The site on this IPExxxVDY family protein from Pasteurellaceae poses an awkward chemical problem. It is built mostly from β-strands, with aromatic rings interspersed among acidic side chains, so a binder has to cover greasy surface without stranding the charges next to it.

Target sequence: MKKFVGDINIFLNALGEKQGSNLILKAISIVATDFEVEYFECDNIQHTYFHFFKRGVDFVFSKNNDSEFLESIFFYVNKYNNEYYEYPFLEQLFLELDNKFTQNDLIVKFGKPEAYSDNWIRYSINNKYVHFEFNELKELSQITLFIK

Starting 80-residue minibinder: RKRYLIITMETLEKLMKLLLTGSREEFIEAAEDLFEDDDISFDFDDDDDDDDDFYEDIYRMLERFFKHYKILNGFDEEDQ

This is the structural model for those sequences.
């Protein structure tokens, strides 16, 4: 398994943690801006979003029977939509990539992905996943971290 | 200030189809019907400054959720 180096590990360690944990607070401190809270419920499954619009980040919590846990983190890159600025610390997120995020760059550095398609590739570390999405120009548009 | 959206999976799937087809008028009409059926709840207390953004805000909320939902549940693989 190829090991990630950078802030990515702080965010990966926060996945699965209960809201308010020190690991999540550490991840929030890297994003280092205020956030807006939004609630979403579908089929009685409740989600809480922390929207860091000015840093291009979403934290998404899911509530099961007994607690709210951090299910996923979204990093928006390359002007994904009009609501978010781009994540500004991408270089620190993956230190070894030196800001080179093509599909080939990722495969050269991290090896064969766990799954892939024409416009995305995904790596797994146990039950945690790092998903890279690309736009029509083959530029990185989004990174998603999630836990299953 | 808190924003809420409460929806069923059945309703979400209908709106997902409309988002994928790209018809803004069909999406608005469907959303208006669903507000009347009380299957969607929004908090509108602080929207008096800019009424022309109302449908845009709903569209953005649902688009965000659809995008996240597809990635988290593997629908990206089926939409290839």
């Amino acid at each position: 398994m190829k090991k990630f180096v950078g802030d990515i590990n702080i965010f990966l360690n926060a996945l699965g943690e209960k809201q308010g944990s020190n690991l999540i607070l550490k991840a929030i401190s890297i994003v280092a801006t205020d956030f807006e809270v939004e609630y979403f419920e579908c089929d009685n499954i409740q989600h809480t979003y922390f929207h860091f619009f000015k840093r291009g980040v979403d934290f998404v919590f899911s509530k099961n029977n007994d607690s709210e846990f951090l299910e996923s983190i979204f990093f928006y890159v390359n002007k994904y939509n009009n609501e978010y600025y781009e994540y500004p610390f991408l270089e620190q997120l993956f230190l070894e990539l030196d800001n080179k995020f093509t599909q080939n760059d990722l495969i050269v550095k991290f090896g064969k992905p766990e799954a892939y398609s024409d416009n995305w590739i995904r790596y797994s570390i146990n039950n945690k996943y790092v998903h890279f999405e690309f736009n029509e120009l083959k530029e990185l548009s989004q990174i998603t971290l999630f836990i299953k | 200030r808190k924003r809420y959206l409460i929806i069923t999976m059945e309703t979400l799937e209908k709106l997902m189809k409309l988002l994928l087809t790209g018809s803004r008028e069909e999406f608005i009409e469907a959303a208006e019907d669903l507000f009347e059926d009380d299957d969607i709840s929004f908090d509108f207390d602080d929207d008096d400054d800019d009424d022309d953004d109302f449908y845009e805000d709903i569209y953005r909320m649902l688009e965000r959720f659809f995008k996240h939902y597809k990635i988290l549940n593997g629908f990206d693989e089926e939409d290839q």

Nothing here is measured in a lab: every structure and outcome is computed. Each round modifies the reference, meaning the best design so far. That is initially the starting design, which cannot be placed on the target with any certainty.

## Round 1: L5V + K67R + E77D

Binding-wise, the L5V + K67R + E77D variant is predicted to be essentially unchanged. These are conservative swaps in the binder's first strand, third helix and tail. With no reliable binding mode before or after, they say little about those positions, and none is kept.

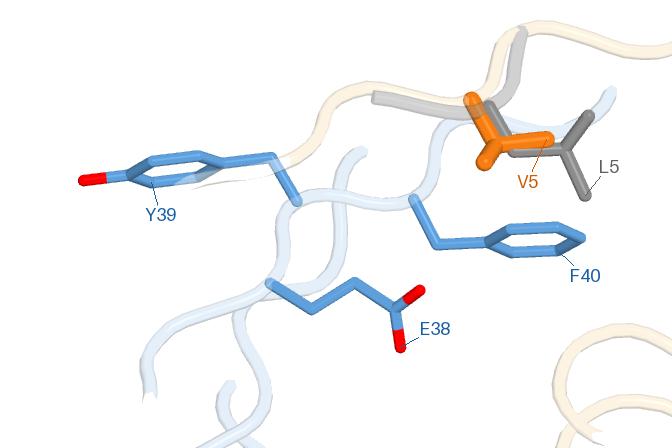
L5V near target Glu38, Tyr39 and Phe40, with the old side chain gray, the new one orange and target residues blue. Dashes in these pictures mark polar contacts in a single prediction; the description keeps to bonds found in a majority of the models.

## Round 2: I6R + T8K + D76H

Once I6R + T8K + D76H is made, the modelled interaction stays about as it is in the reference. The binder gains positive charge in and just after its first strand and loses an acid from its tail. It still has no settled placement, so charge alone seems insufficient here, and the swaps are dropped.

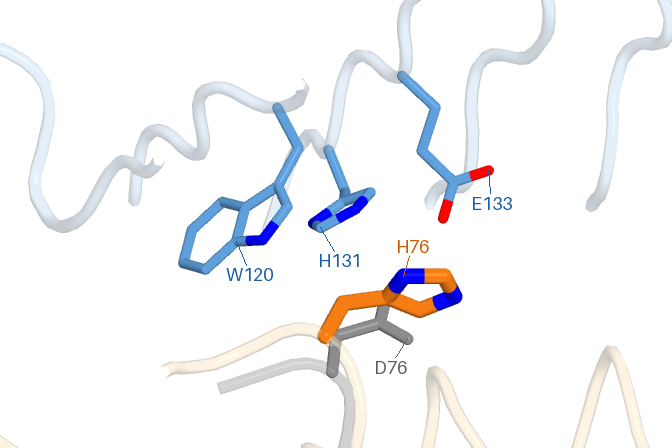
D76H near target Trp120, His131 and Glu133.

## Round 3: I7V + F65E + I71T

The I7V + F65E + I71T mutant is expected to bind more avidly and becomes the reference. A defined complex now appears. The binder's Val7 rests on target Phe40 and Cys42 and hydrogen-bonds backbone to backbone with Glu41. In the third helix, Glu65 lies against the target's Phe40 and hydrogen-bonds to its His47 and Tyr49. Binder Thr71 meets target Phe74, His131 and Thr144, and its backbone bonds to Arg122.

Polar groups plausibly give the helix a specific register that the old hydrophobic side chains could not, though no single swap can take the credit.

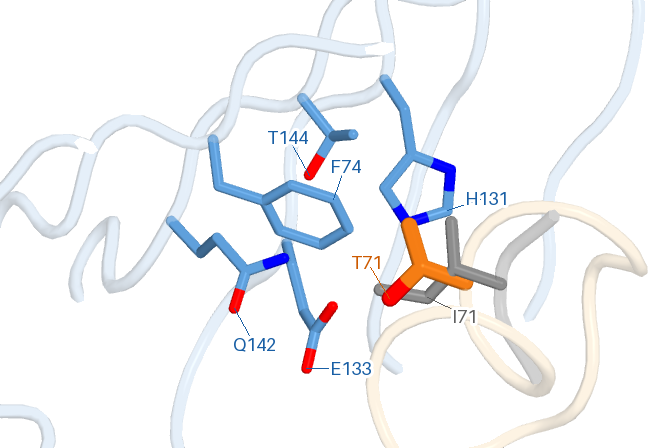
I71T among target Phe74, His131, Glu133, Gln142 and Thr144.

## Round 4: R60N + E65H + L72K

Predicted binding is impaired in the R60N + E65H + L72K variant, which is discarded. All three swaps are in the third helix. Asn60 touches target Glu83, as the arginine did. His65 hydrogen-bonds to target Glu38 and Tyr49 but loses His47. Lys72 forms a salt bridge with target Glu71 while giving up leucine's contact with Phe146. The new polar contacts apparently fail to repay the lost ones.

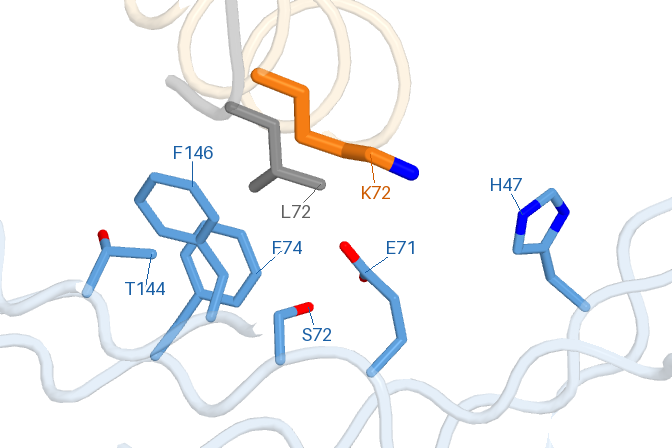
L72K near target Glu71, Phe74 and Phe146.

## Round 5: L62F + E65A + G74R

With L62F + E65A + G74R, the computed interaction is undermined, and the reference stands. Phe62 touches target Phe40 just as leucine did. In the tail, Arg74 reaches the target's Trp120 and pairs with its Glu133, but binder Lys67 loses its own bridge to that glutamate. Ala65 cannot hydrogen-bond to target His47 or Tyr49, which is a likely cost.

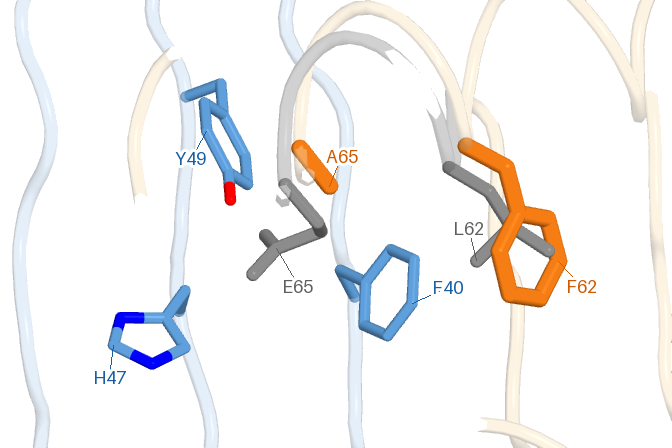
E65A and L62F beside target Phe40, His47 and Tyr49.

## Round 6: Y4K + I6V + T8N

The Y4K + I6V + T8N mutant is predicted to bind more tightly and takes over as the reference. On the binder's first strand, Lys4 keeps tyrosine's contact with target Tyr39 and adds a salt bridge to Glu41. Lysine suits this spot, since its hydrocarbon stem can lie on the ring while its tip reaches the acid.

Val6 still leans on target Glu41, and Asn8, like threonine, only grazes Cys42 and Asp43. The bridge is the likeliest source of the gain, but it is not tested alone.

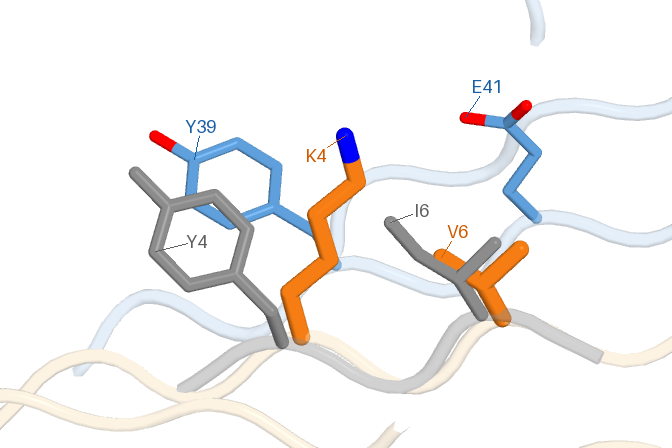
Y4K and I6V next to target Tyr39 and Glu41.

## Round 7: M61H + E65D + K67T

In the model, binding of the M61H + E65D + K67T variant is severely impaired, so it is rejected. His61 adds a hydrogen bond to target Glu38, but the other helix swaps shorten side chains. Asp65 keeps the bond to target Tyr49 and loses His47 and Phe40, suggesting that glutamate's reach matters as well as its charge. Thr67 gives up lysine's contact with target Tyr80, its bridge to Glu133 and its hydrogen bond to Gln142.

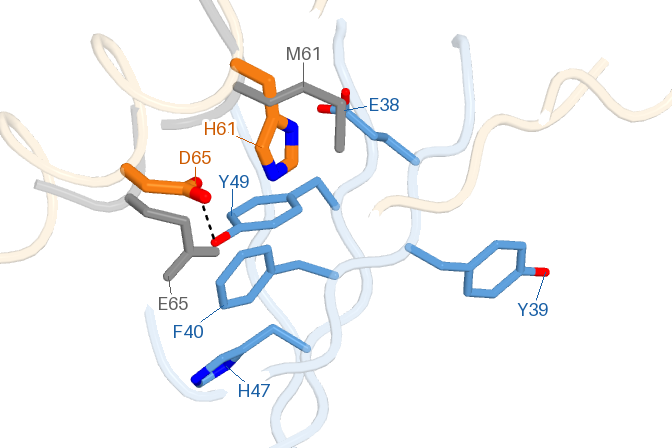
E65D and M61H near target Glu38, Phe40, His47 and Tyr49.

## Round 8: K2F + L62A + Q80Y

After K2F + L62A + Q80Y, the predicted interaction is strengthened, making this the reference. Near the binder's N-terminus, Lys2 only brushed target Val37, whereas Phe2 settles against Tyr39. That ring-to-ring contact is the most obvious explanation. Ala62 gives up leucine's contact with target Phe40, evidently an affordable loss, and the binder's last residue makes no lasting contact in either form.

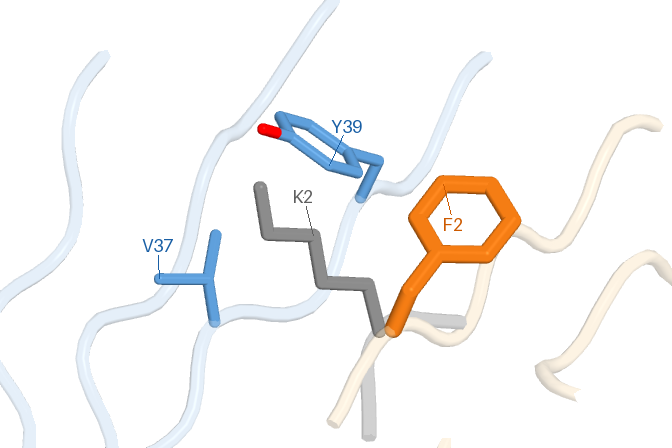
K2F beside target Val37 and Tyr39.

## Round 9: R1K + R64S + K67R

The R1K + R64S + K67R mutant is expected to hold the target more avidly, and all three swaps carry forward. Binder position 1 stays peripheral. Ser64 surrenders arginine's bridges to target Glu38 and Glu83, but sits against Tyr49 and bonds to it through the backbone. Binder Arg60 picks up Glu38 and Phe53 on the target, so the small serine may be making room for it.

Arg67 keeps lysine's contacts with target Phe74 and Tyr76, trading Tyr80 and Gln142 for a bridge to Asp58 and a hydrogen bond to Tyr76. Binder Arg3 also gains a bridge to target Glu36. K67R made no evident difference in round 1, when the binder had no defined seat.

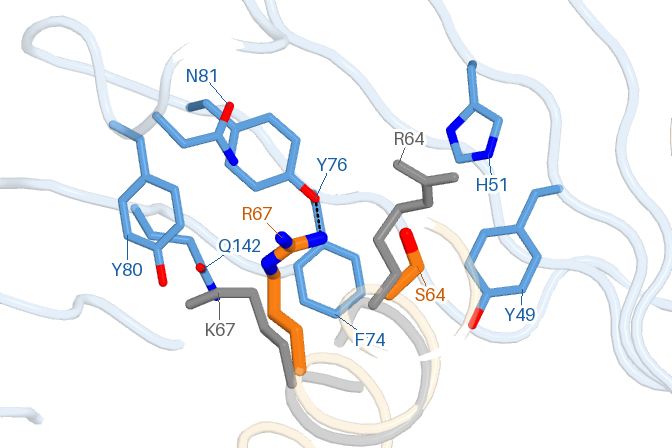
K67R and R64S near target Tyr49, His51, Phe74 and Tyr76.

## Round 10: L5V + R60S + H68F

Binding-wise, L5V + R60S + H68F is predicted to be a step down and is not kept. Val5 preserves leucine's backbone pairing with target Tyr39 and Glu41 and its contact with Phe40. Ser60 hydrogen-bonds to target Glu83 but loses arginine's bridges and its contact with Phe53. Phe68 touches more of the target's rings, yet cannot make histidine's hydrogen bonds to target Glu71 and Ser72. Either polar loss could be responsible.

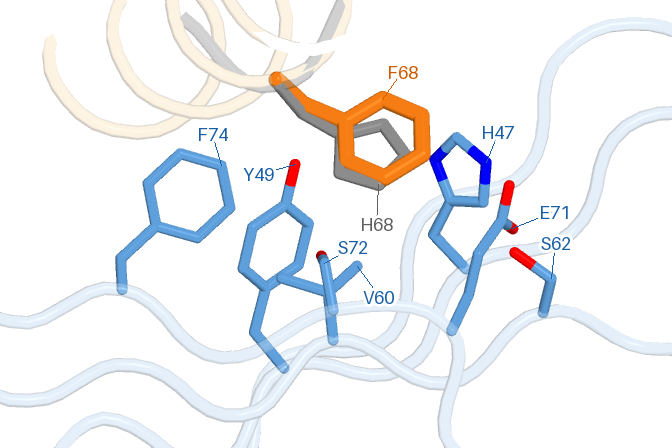
H68F among target His47, Val60, Glu71, Ser72 and Phe74.

## Round 11: L5V + S64P + H68F

Once L5V + S64P + H68F is made, the modelled interaction is badly undermined, and the reference stays. Phe68 behaves as before, and Pro64 still touches target Tyr49 while adding His51. The binder's strand comes loose, however: Val5 loses its backbone pairing, and Arg3 and Lys4 lose their bridges. This differs from round 10 only at binder positions 60 and 64, so proline may be distorting the helix and, indirectly, the strand's fit.

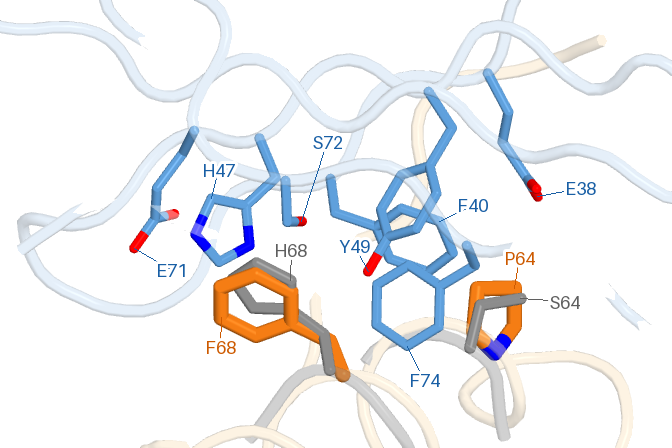
H68F and S64P near target His47, Tyr49, Glu71 and Ser72.

## Round 12: L5E + E65R + K70R

The L5E + E65R + K70R mutant is predicted to bind far less avidly and is dropped. No dependable complex remains. Glu5 puts a charge where leucine lay on target Phe40, and Arg65 reverses the charge that faced His47 and Tyr49. Either could be disruptive. K70R looks milder, since that lysine hardly reached target Glu133.

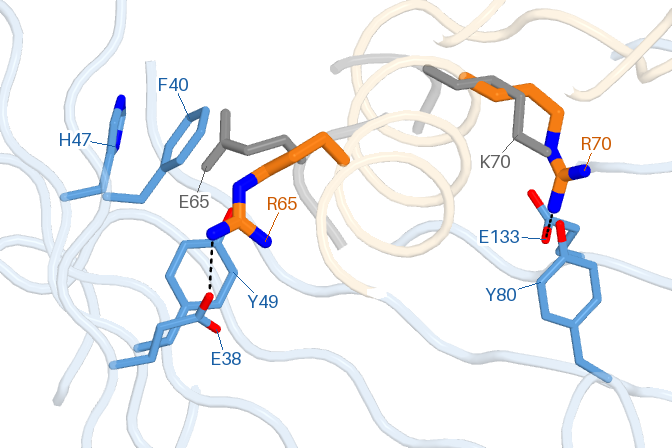
E65R and K70R with target Phe40, His47, Tyr49 and Glu133.

## Round 13: K1L + L5E + N73L

Computed binding of the K1L + L5E + N73L variant is drastically impaired, so it too is discarded. The binder again has no reliable placement, even with Glu65 intact. Its Lys1 and Asn73 only skimmed target Val37 and Arg122, respectively. That leaves L5E, shared with round 12, as the main suspect, probably because a carboxylate is costly to bury against target Phe40.

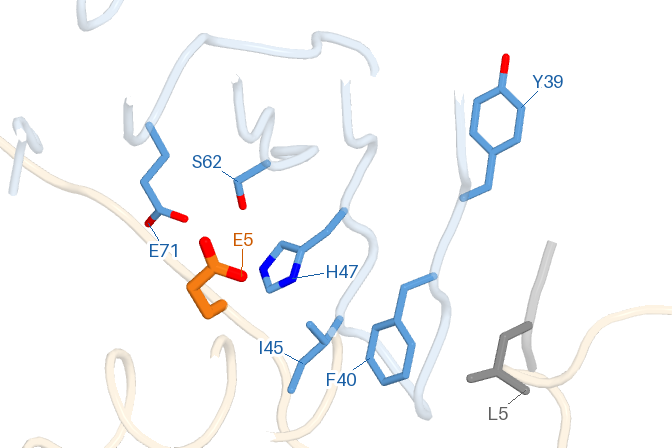
L5E, with the variant laid onto the earlier design's pose, near target Tyr39, Phe40, Ile45 and His47.

## Round 14: F2M + N8G + K70E

With F2M + N8G + K70E, the predicted interaction is greatly weakened, and nothing is kept. Met2 still touches target Tyr39, Gly8 stays marginal, and Glu70 loses a faint contact with target Glu133. Those changes do not explain so large a drop. Charge may contribute, since the binder becomes more acidic and its Asp57 and Glu63 now sit near target Glu38 and Glu83, respectively.

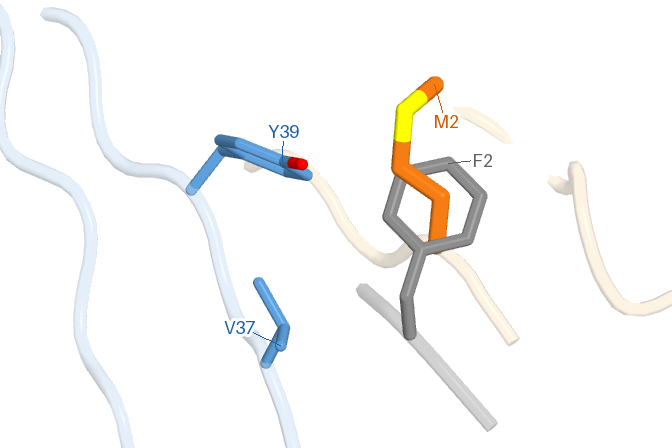
F2M beside target Val37 and Tyr39.

## Round 15: L5V + R60S + D76T

The L5V + R60S + D76T mutant is expected to bind less avidly, leaving the reference in place. Val5 keeps its backbone pairing but slips off target Phe40, and Ser60 again lacks arginine's bridges. In the tail, Thr76 loses aspartate's hydrogen bonds to target Ser117 and Trp120. Round 10 also declines with L5V + R60S, which casts suspicion on that pair without separating its members.

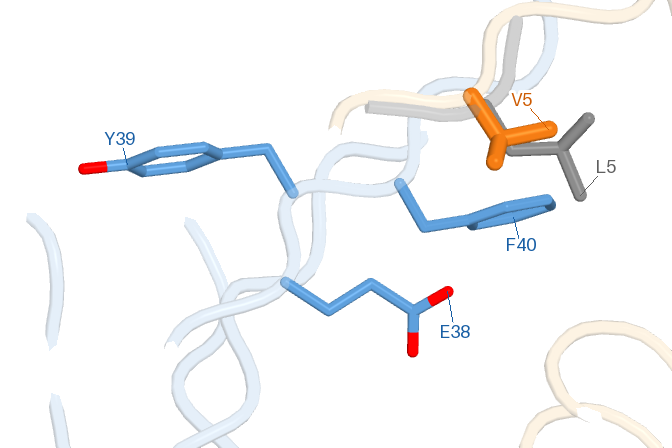
L5V near target Glu38, Tyr39 and Phe40.

## Round 16: L5I + R67I + L72F

Binding-wise, the L5I + R67I + L72F variant is modelled as impaired and is set aside. Ile5 pairs with the target strand but misses Phe40, hinting that β-branched side chains fit less well than leucine. Ile67 keeps target Phe74 but loses Asp58 and Tyr76. Phe72 retains leucine's contacts and adds target Lys148, apparently too little to compensate.

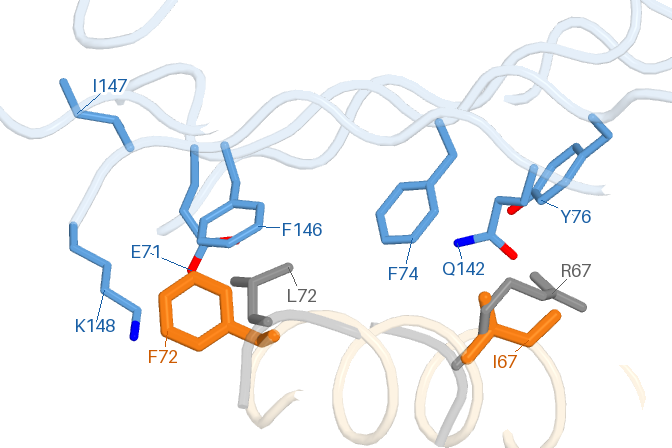
L72F and R67I near target Glu71, Phe74, Tyr76, Phe146 and Lys148.

## Round 17: L12F + R67E + L72R

Once L12F + R67E + L72R is made, the predicted interaction is undermined, so these swaps are not adopted. In the binder's first helix, Phe12 keeps target Phe40 but loses Cys42. Glu67 hydrogen-bonds to target Gln142, but forfeits the Asp58 bridge and brings a like charge close to Glu133. Arg72 pairs with target Glu71 and bonds to the Ile147 backbone while leaving Phe146, much the same trade that lysine made in round 4.

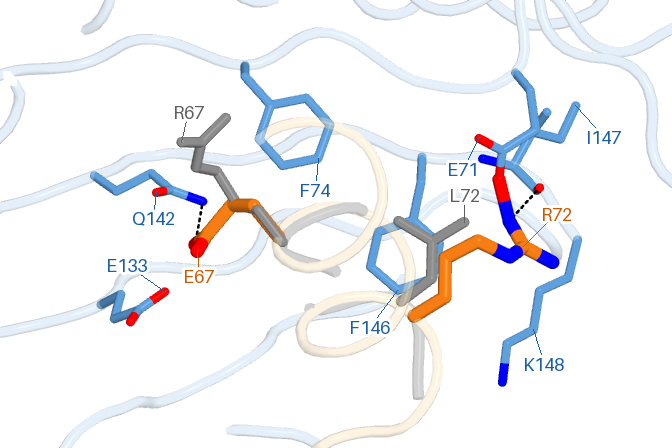
R67E and L72R near target Glu71, Phe74, Glu133, Gln142 and Phe146.

## What the target asks of a binder

The best design overall comes from round 9 and combines the swaps of rounds 3, 6, 8 and 9. It has a confidently modelled interface and is predicted to bind far better than the start.

Final sequence: KFRKLVVNMETLEKLMKLLLTGSREEFIEAAEDLFEDDDISFDFDDDDDDDDDFYEDIYRMAESEFRHYKTLNGFDEEDY

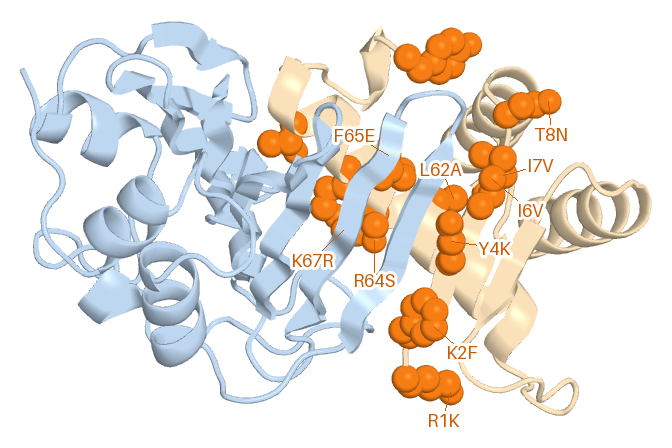
The whole final complex, with the target pale blue, the binder pale orange and side chains that differ from the start as orange spheres.

Because the swaps come in groups, the preferences at individual positions are inferences. The predictions favor a binder strand that pairs, through positions 3, 5 and 7, with the backbone of target Tyr39 and Glu41. Binder Leu5, Val7 and Leu12 cover target Phe40, while an aromatic ring at position 2 rests on Tyr39. Basic side chains at positions 3 and 4 meet target Glu36 and Glu41.

On the third helix, they favor arginine at 60 for target Glu38 and Glu83, and at 67 for Asp58 and the neighboring rings. Position 64 does well with a small serine, and 65 with a glutamate long enough to reach both His47 and Tyr49 on the target. Binder His68 hydrogen-bonds to target Glu71 and Ser72, Thr71 fits against target Phe74 and His131, and Leu72 covers target Phe146. In the tail, Asp76 bonds to target Ser117 and Trp120.

The predictions argue against a charge or β-branching at binder position 5, proline at 64, replacing Glu65, shortening the basic side chains at 60 and 67, and adding acids near the target's own. They also caution against giving up a contact with an aromatic ring at position 72 to gain a salt bridge.